Designing a minibinder against 5-formyltetrahydrofolate cyclo-ligase

The target is 5-formyltetrahydrofolate cyclo-ligase from Campylobacterales.

Target sequence: MKESHKSDFRKSCIKRLEFSSRFLKFYKDKKTVEKLEKFIELYNFKNILLYIPMSMEVDVLPLINKLRKRQINVFVPFMYKDSFKLVRYRLPLQKKRFGIREPNNSFCIQPRIDLAIVPVVGMDKEWKRIGFGKGMYDRFFYRLDYKPTIVFTQLTLCKANETLSNKYDIQADFVITN

Starting binder: MFEDEVKNGVRTAKKFQNSSKAIINIPLPEDGEPLSEEQLEKLREKVRKALKENGITKPVTLIVGDQTVKVN

Here is the predicted structure of the unmutated complex.
């Protein structure tokens, strides 16, 4: 019954995000990116985990490009075993294809990040992440020996007024949406 | 009104002790109305009180959706 309720909430968030992405997405992305940029500048973050956006996620590619011009180190997930490793963002991504082209794994010593900008499907009353259910982000952060600042981002706010997560789900320090 | 968001914002402001200022960001639903001037002032005062109770004296800017106000 409780698992069904969490699943129903996740489904409602997906519908909400899909609907939001159909209209004025470029404008909403721009607003969100501007907020993220101000946040990064205020706290002087230098080693940032971002992501390669899917269709209903905030398009952070313009942010990545701006940060790299400012000599800020940007990393993105590279799928590895049951989670991911960090790889430095690189420019074979000019085409609109998901990160299919990492021919060089560019596997190196995993960097220490000070900020992670994490896409979410939703979040619960405790500000804990609700994703697609694969647990990759939760496993990644659980295995770190340090705690970076965690920002959840989504195109439109989808937050439950009840606890739906477990104690291992990651929690936001900040939430930034359009 | 925004109890969880205020608690979370204060918690985060404490986390960045070495910063000379802080931001508390409270997102609004996409279809939500902006706060009235009265609502925003009420929220600002709630945040100011919570910061004081937690010993936070540095400047804090409150962002609620697209609305920005200095708290202290």
């Amino acid at each position: 019954m409780k698992e069904s309720h969490k699943s129903d909430f996740r489904k409602s968030c997906i519908k909400r995000l899909e609907f939001s992405s159909r209209f004025l997405k470029f404008y909403k992305d721009k607003k969100t990116v501007e907020k993220l940029e101000k946040f990064i500048e205020l706290y002087n973050f230098k080693n940032i985990l971002l992501y390669i956006p899917m269709s209903m996620e905030v398009d952070v590619l313009p942010l990545i490009n701006k940060l790299r011009k400012r000599q800020i180190n940007v990393f993105v997930p590279f799928m590895y075993k049951d989670s991911f490793k960090l790889v430095r963002y690189r420019l074979p991504l000019q085409k609109k294809r998901f990160g299919i082209r990492e021919p060089n794994n560019s596997f190196c010593i995993q960097p220490r990040i000070d900020l992670a900008i994490v896409p979410v499907v939703g979040m619960d009353k405790e500000w804990k992440r609700i994703g697609f259910g694969k647990g990759m982000y939760d496993r990644f952060f659980y295995r770190l020996d340090y705690k970076p600042t965690i920002v959840f981002t989504q195109l439109t706010l989808c937050k439950a007024n009840e606890t739906l997560s477990n104690k291992y789900d990651i929690q936001a320090d900040f939430v930034i949406t359009n | 009104m925004f109890e969880d968001e205020v608690k979370n914002g204060v918690r985060t402001a404490k986390k960045f002790q070495n910063s000379s200022k802080a931001i508390i960001n409270i997102p609004l639903p996409e279809d939500g109305e902006p706060l009235s001037e009265e609502q925003l002032e009420k929220l600002r005062e709630k945040v100011r009180k919570a910061l004081k109770e937690n010993g936070i004296t540095k400047p804090v800017t409150l962002i609620v959706g697209d609305q920005t106000v200095k708290v202290n």

All structures and binding outcomes here are computed predictions, and none comes from an experiment.

1. N8H, in the binder's first helix, makes the modelled interaction stronger. Asn8 rests against the target's Trp127. Histidine keeps that contact, adds packing on Asp173 and hydrogen-bonds to the backbone of Ala172. Binder Arg11 gives up its own bond to Ala172, and Lys15 its packing on Asp173. A compact ring that both packs and hydrogen-bonds seems to suit the spot, and His8 enters the working design.

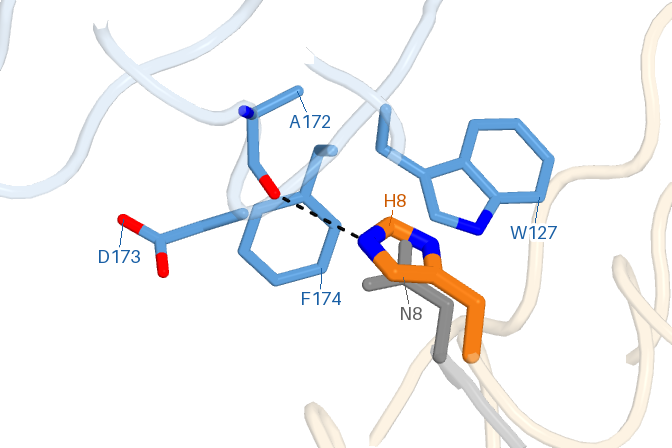
N8H beside target Trp127, Ala172 and Asp173, with the old side chain gray, the new one orange and target residues blue. Throughout, dashed lines are the polar contacts of just the one model drawn; the text counts only contacts that most of the models share.

2. S19F, in the loop after that helix, is predicted to bind worse. Serine and phenylalanine both lie against the target's Tyr43, so the ring finds no new partner, though the contacts do not explain the penalty. Ser19 stays.

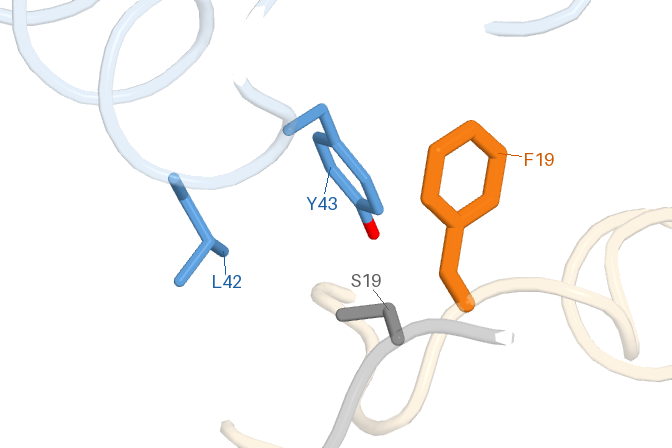
S19F with target Leu42 and Tyr43.

3. With E30I, in the loop after the first strand, the modelled interface deteriorates sharply. Glu30 hydrogen-bonds to the target's Ser20 and Thr156 and forms a salt bridge with Lys28. Isoleucine can only pack, here on Tyr27, Lys28 and Asn178. Elsewhere, binder Asp4 gains a salt bridge to Lys159 and Pro27 leaves Val175. The lost polar network is the likely cost, and glutamate is retained.

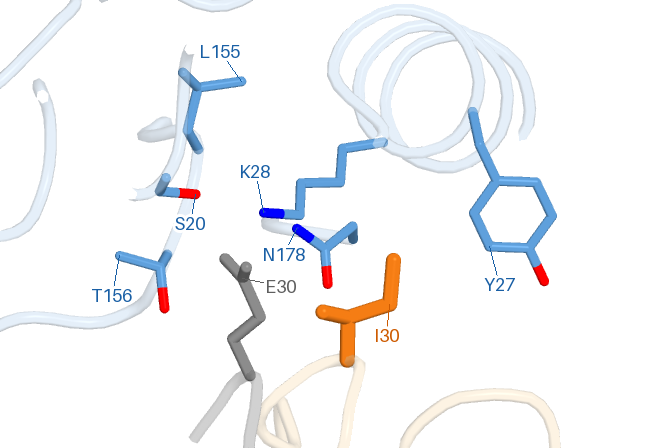
E30I among target Ser20, Tyr27, Lys28, Thr156 and Asn178.

4. E5K and T12P together, both in the first helix, rank far lower. The variant has no reliable docking position. In the working design, Glu5 leans on the target's Trp127, while Thr12 packs on Asp173 and Phe174 and hydrogen-bonds to the Asp173 backbone. Proline could disrupt the helix and lysine reverses a charge, but their effects cannot be separated. Neither is kept.

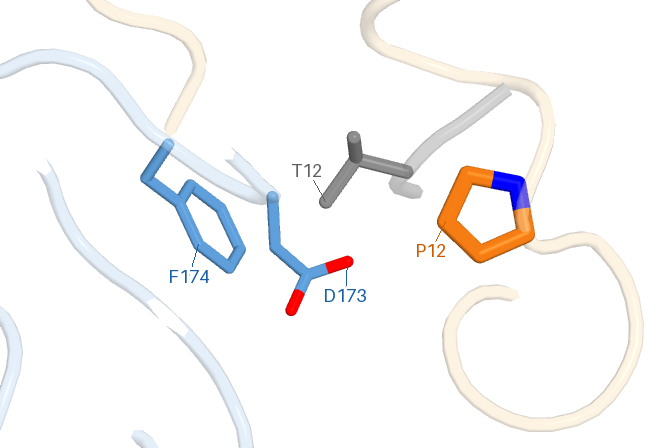
T12P near target Asp173 and Phe174, with the variant superimposed on the earlier design's pose.

5. I23P, in the first strand, is strongly disfavored by the calculation. Ile23 packs against the target's Leu42, whereas the proline variant cannot be placed with confidence. Proline lacks an amide hydrogen and restricts the backbone, so it probably distorts the strand. The mutation is dropped.

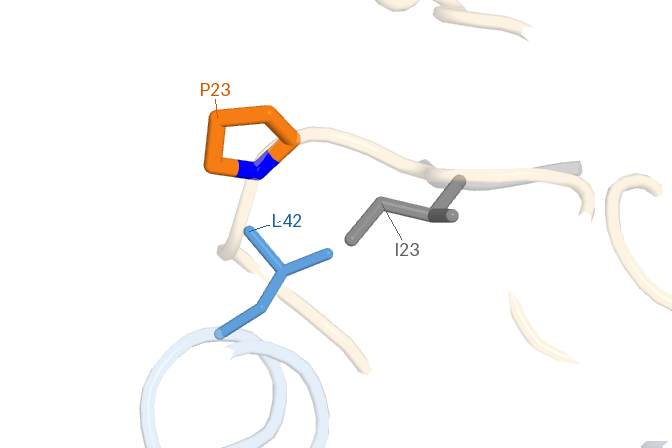
I23P next to target Leu42, with the variant overlaid on the earlier design's pose.

6. I23A is predicted to bind better. Alanine gives up the packing on the target's Leu42, but the position recovers a backbone hydrogen bond to Tyr43, present at the start and absent after N8H. Removing the branched side chain may let the strand settle more comfortably. Ala23 is carried forward.

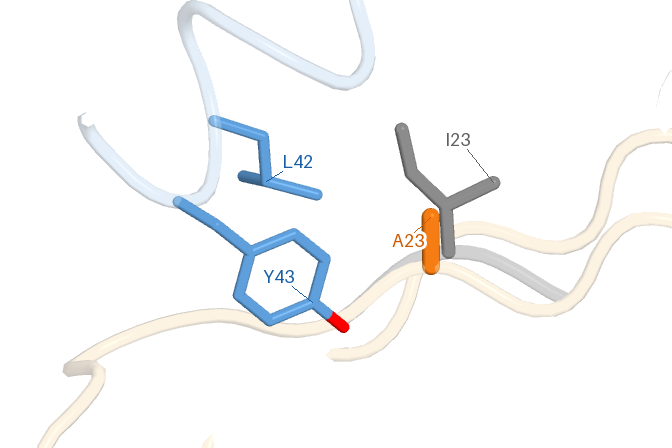
I23A with target Leu42 and Tyr43.

7. R11Y in the first helix, paired with A22I in the first strand, leaves the ranking about level. Arg11 only grazes the target's Trp127, and tyrosine finds no lasting partner. Ala22 brushes Leu42 and Tyr43, and isoleucine just Tyr43. Binder Thr12 loses its hydrogen bond and its Phe174 contact, and Pro27 leaves Thr177, at no evident net cost. Neither mutation is adopted.

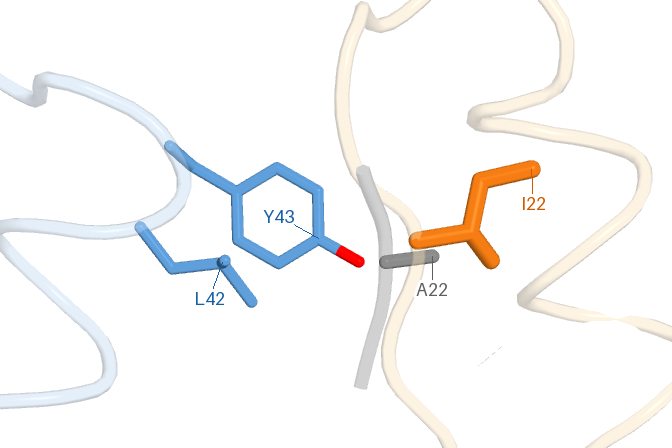
A22I beside target Leu42 and Tyr43.

8. E30Q makes the modelled interaction much weaker. Glutamine still hydrogen-bonds to the target's Ser20 and packs on Lys28, but the salt bridge and the contacts with Thr156 are gone. Since the two side chains are nearly the same shape, this points to the charged carboxylate as the feature that matters. Glu30 remains.

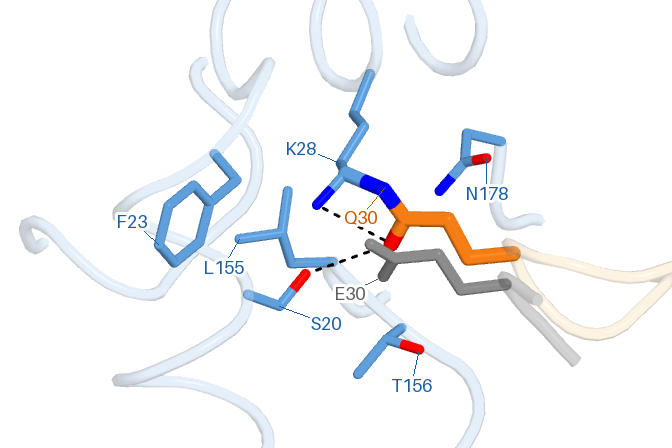
E30Q near target Ser20, Lys28 and Thr156.

9. H8R ranks far below the working design. Arginine preserves the packing on the target's Trp127 and the bond to the Ala172 backbone, but lies against Gln171 instead of Asp173. That modest change does not account well for so large a drop, though a long, flexible, charged side chain may fit less well than a ring. His8 stays.

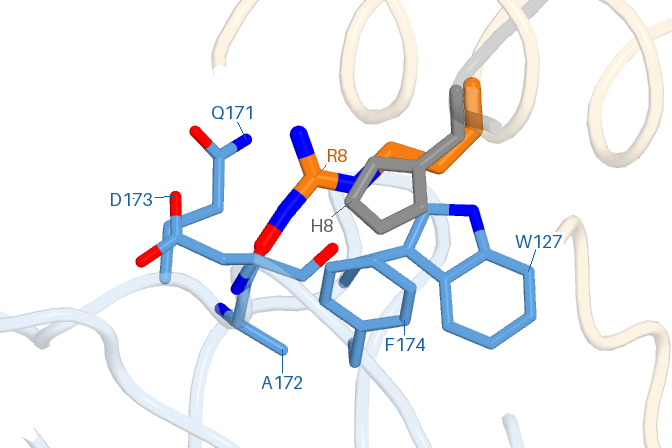
H8R with target Trp127, Gln171, Ala172 and Asp173.

10. When K21D and E30N are combined, in the loops flanking the first strand, the modelled interface deteriorates badly. Asp21 touches the target's Leu42 just as lysine does. Asn30, shorter and neutral, loses the glutamate's polar network and merely skims Arg16 and Thr156. Binder Asp66 also loses its salt bridge to Lys35. The result fits the other mutations at position 30, although K21D may contribute. Both are discarded.

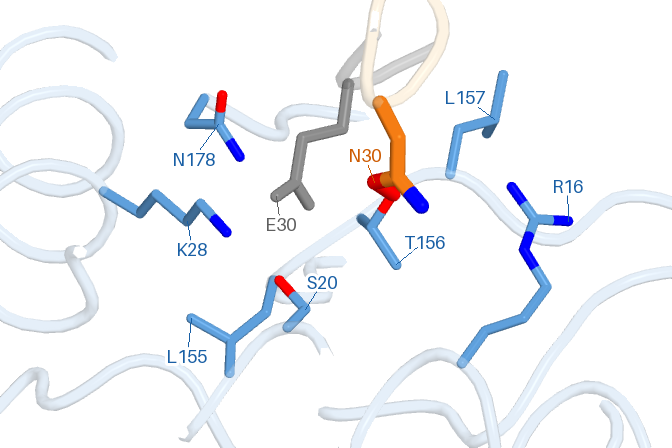
E30N among target Arg16, Ser20, Lys28 and Thr156.

11. F16Y, in the first helix, is disfavored by the calculation. Both rings pack against the target's Tyr43, Thr149 and Phe174, and the added hydroxyl hydrogen-bonds to Thr149. In this largely aromatic setting, the new bond may not repay the cost of taking a hydroxyl out of water. Phe16 is retained.

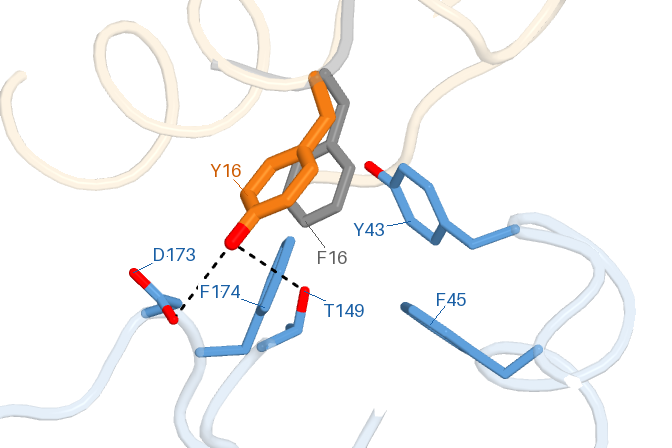
F16Y with target Tyr43, Phe45, Thr149 and Phe174.

12. With A22L and A23M, neighbors in the first strand, the modelled interface improves. Leu22 packs on the target's Tyr43, which alanine hardly reaches. Met23 keeps the backbone hydrogen bond to Tyr43 and extends across Lys38, Phe39 and Leu42. Binder Lys21 loses Leu42, and Asp66 its salt bridge to Lys35. Fuller hydrophobic coverage of this target helix probably explains the gain, though neither mutation can be credited alone. Both join the working design.

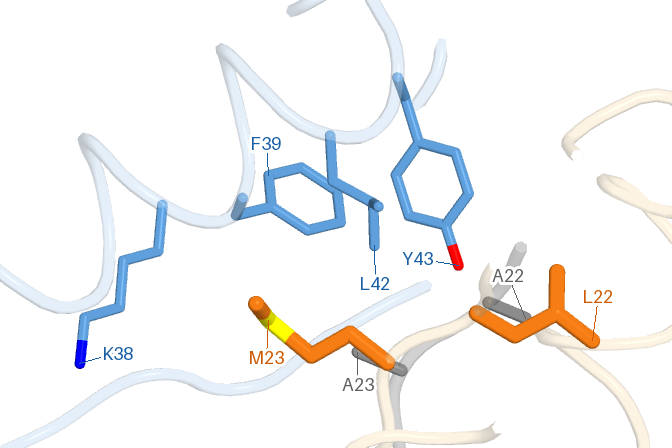
A22L and A23M against target Lys38, Phe39, Leu42 and Tyr43.

13. L22F is predicted to bind much worse. Phenylalanine keeps leucine's contact with the target's Tyr43 and also reaches Phe174. Binder Lys21 regains Leu42, but Phe16 loses Phe45. The larger ring may crowd the aromatic patch that Phe16 already occupies. Leu22 stays.

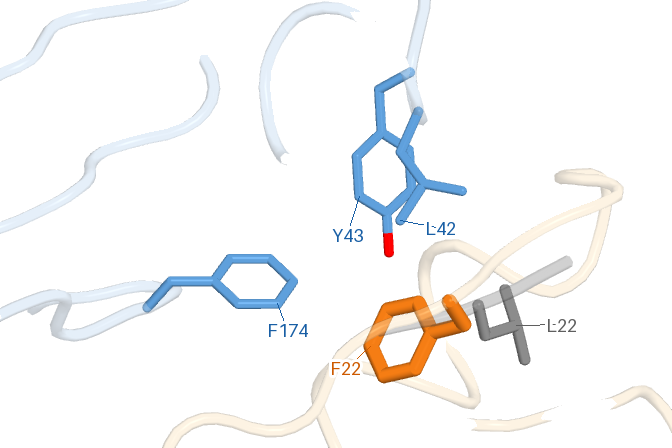
L22F near target Leu42, Tyr43 and Phe174.

14. M23R ranks much lower. Methionine's contacts with the target's Lys38, Phe39, Leu42 and Tyr43 give way to a complex with no dependable arrangement. A positive charge is plausibly unwelcome on a hydrophobic surface bordered by Lys35 and Lys38. Met23 is kept.

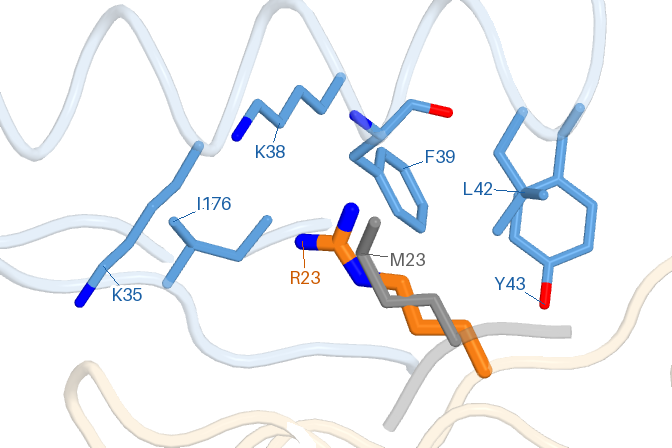
M23R with target Lys35, Lys38, Phe39, Leu42 and Tyr43.

15. E5D, in the first helix, makes little difference to predicted binding. The shorter aspartate nearly loses the glutamate's contact with the target's Trp127, while binder Asp4 begins to pack there, perhaps compensating. The working design keeps Glu5.

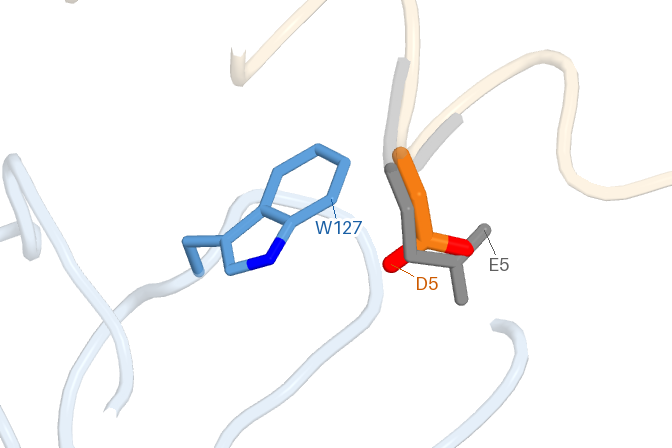
E5D beside target Trp127.

16. K15R, further along that helix, ranks about the same. Either side chain forms a salt bridge with the target's Asp173 while sitting close to the like charge of Lys147. The attraction and the likely repulsion both persist, and Lys15 stays.

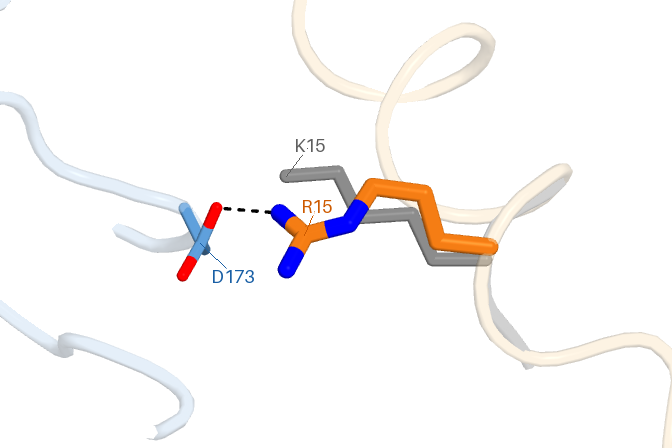
K15R with target Asp173.

17. S19F combined with M23A makes the modelled interaction far weaker. The binder shifts on the target: loop position 19 moves from Tyr43 to Ile176, and strand position 23 loses its packing and backbone bond, ending up in faint contact with Asp173. Binder Pro27 leaves Thr177, and Lys15 moves away from Lys147. S19F alone was already unfavorable, and removing methionine may loosen the strand, but their shares are unresolved. Neither is carried forward.

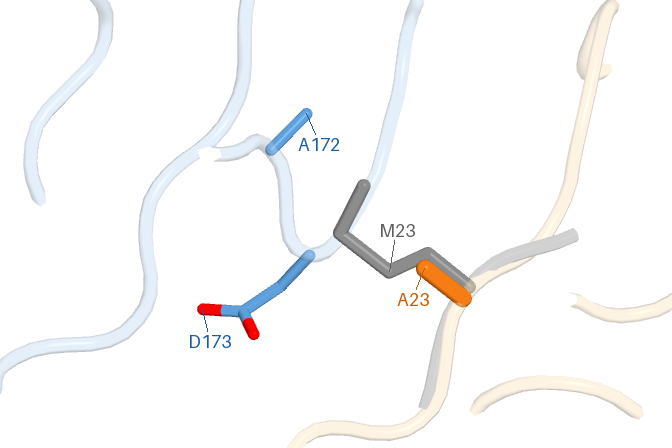
M23A near target Ala172 and Asp173, with the old binder superimposed on the new pose.

18. R11Q leaves the modelled interface about as good as before. Arginine scarcely reaches the target's Trp127 and glutamine makes no persistent contact, suggesting that this helix position contributes little once His8 is present. Arg11 remains.

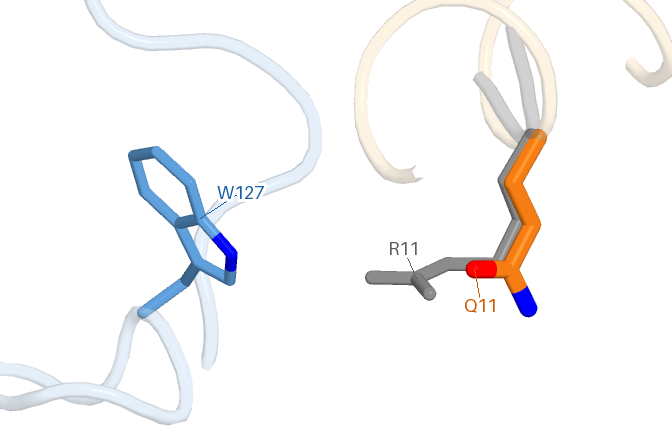
R11Q next to target Trp127.

The best design is the one from variant 12, which differs from the start by N8H, A22L and I23M. It ranks far higher than the starting binder, and its interface is predicted with confidence.

Final binder: MFEDEVKHGVRTAKKFQNSSKLMINIPLPEDGEPLSEEQLEKLREKVRKALKENGITKPVTLIVGDQTVKVN

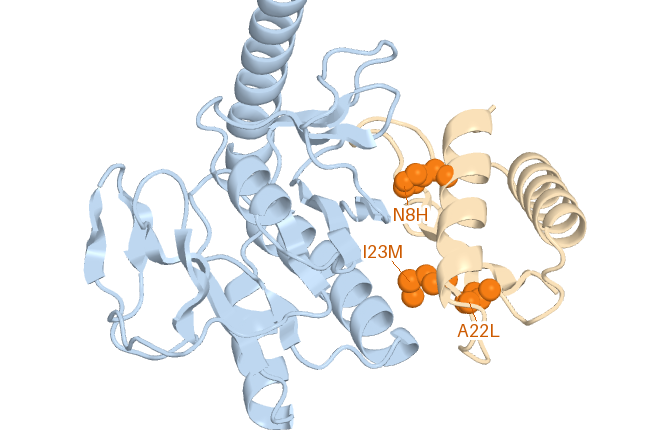
The whole final complex, with the target pale blue, the binder pale orange and the side chains that differ from the start as orange spheres.

The predictions favor a binder that covers the target's hydrophobic surface and holds specific polar contacts around it. On the binder, that means Phe16 against the target's Tyr43, Phe45, Thr149 and Phe174, a medium-sized aliphatic residue such as Leu22 on Tyr43, and a flexible, nonpolar Met23 across Lys38, Phe39 and Leu42, with its backbone bonded to Tyr43. Binder position 8 does best with histidine, which packs on the target's Trp127 and hydrogen-bonds to the Ala172 backbone. Position 30 appears to need glutamate's charge to engage the target's Ser20, Lys28 and Thr156.

Binder position 11 looks tolerant, and conservative swaps at 5 and 15 change little. The calculations argue against proline or arginine at 23, arginine at 8, neutral residues at 30, phenylalanine at 19 or 22, and an added hydroxyl at 16. An extra contact alone does not ensure better predicted binding, as Tyr16 and Phe22 both show.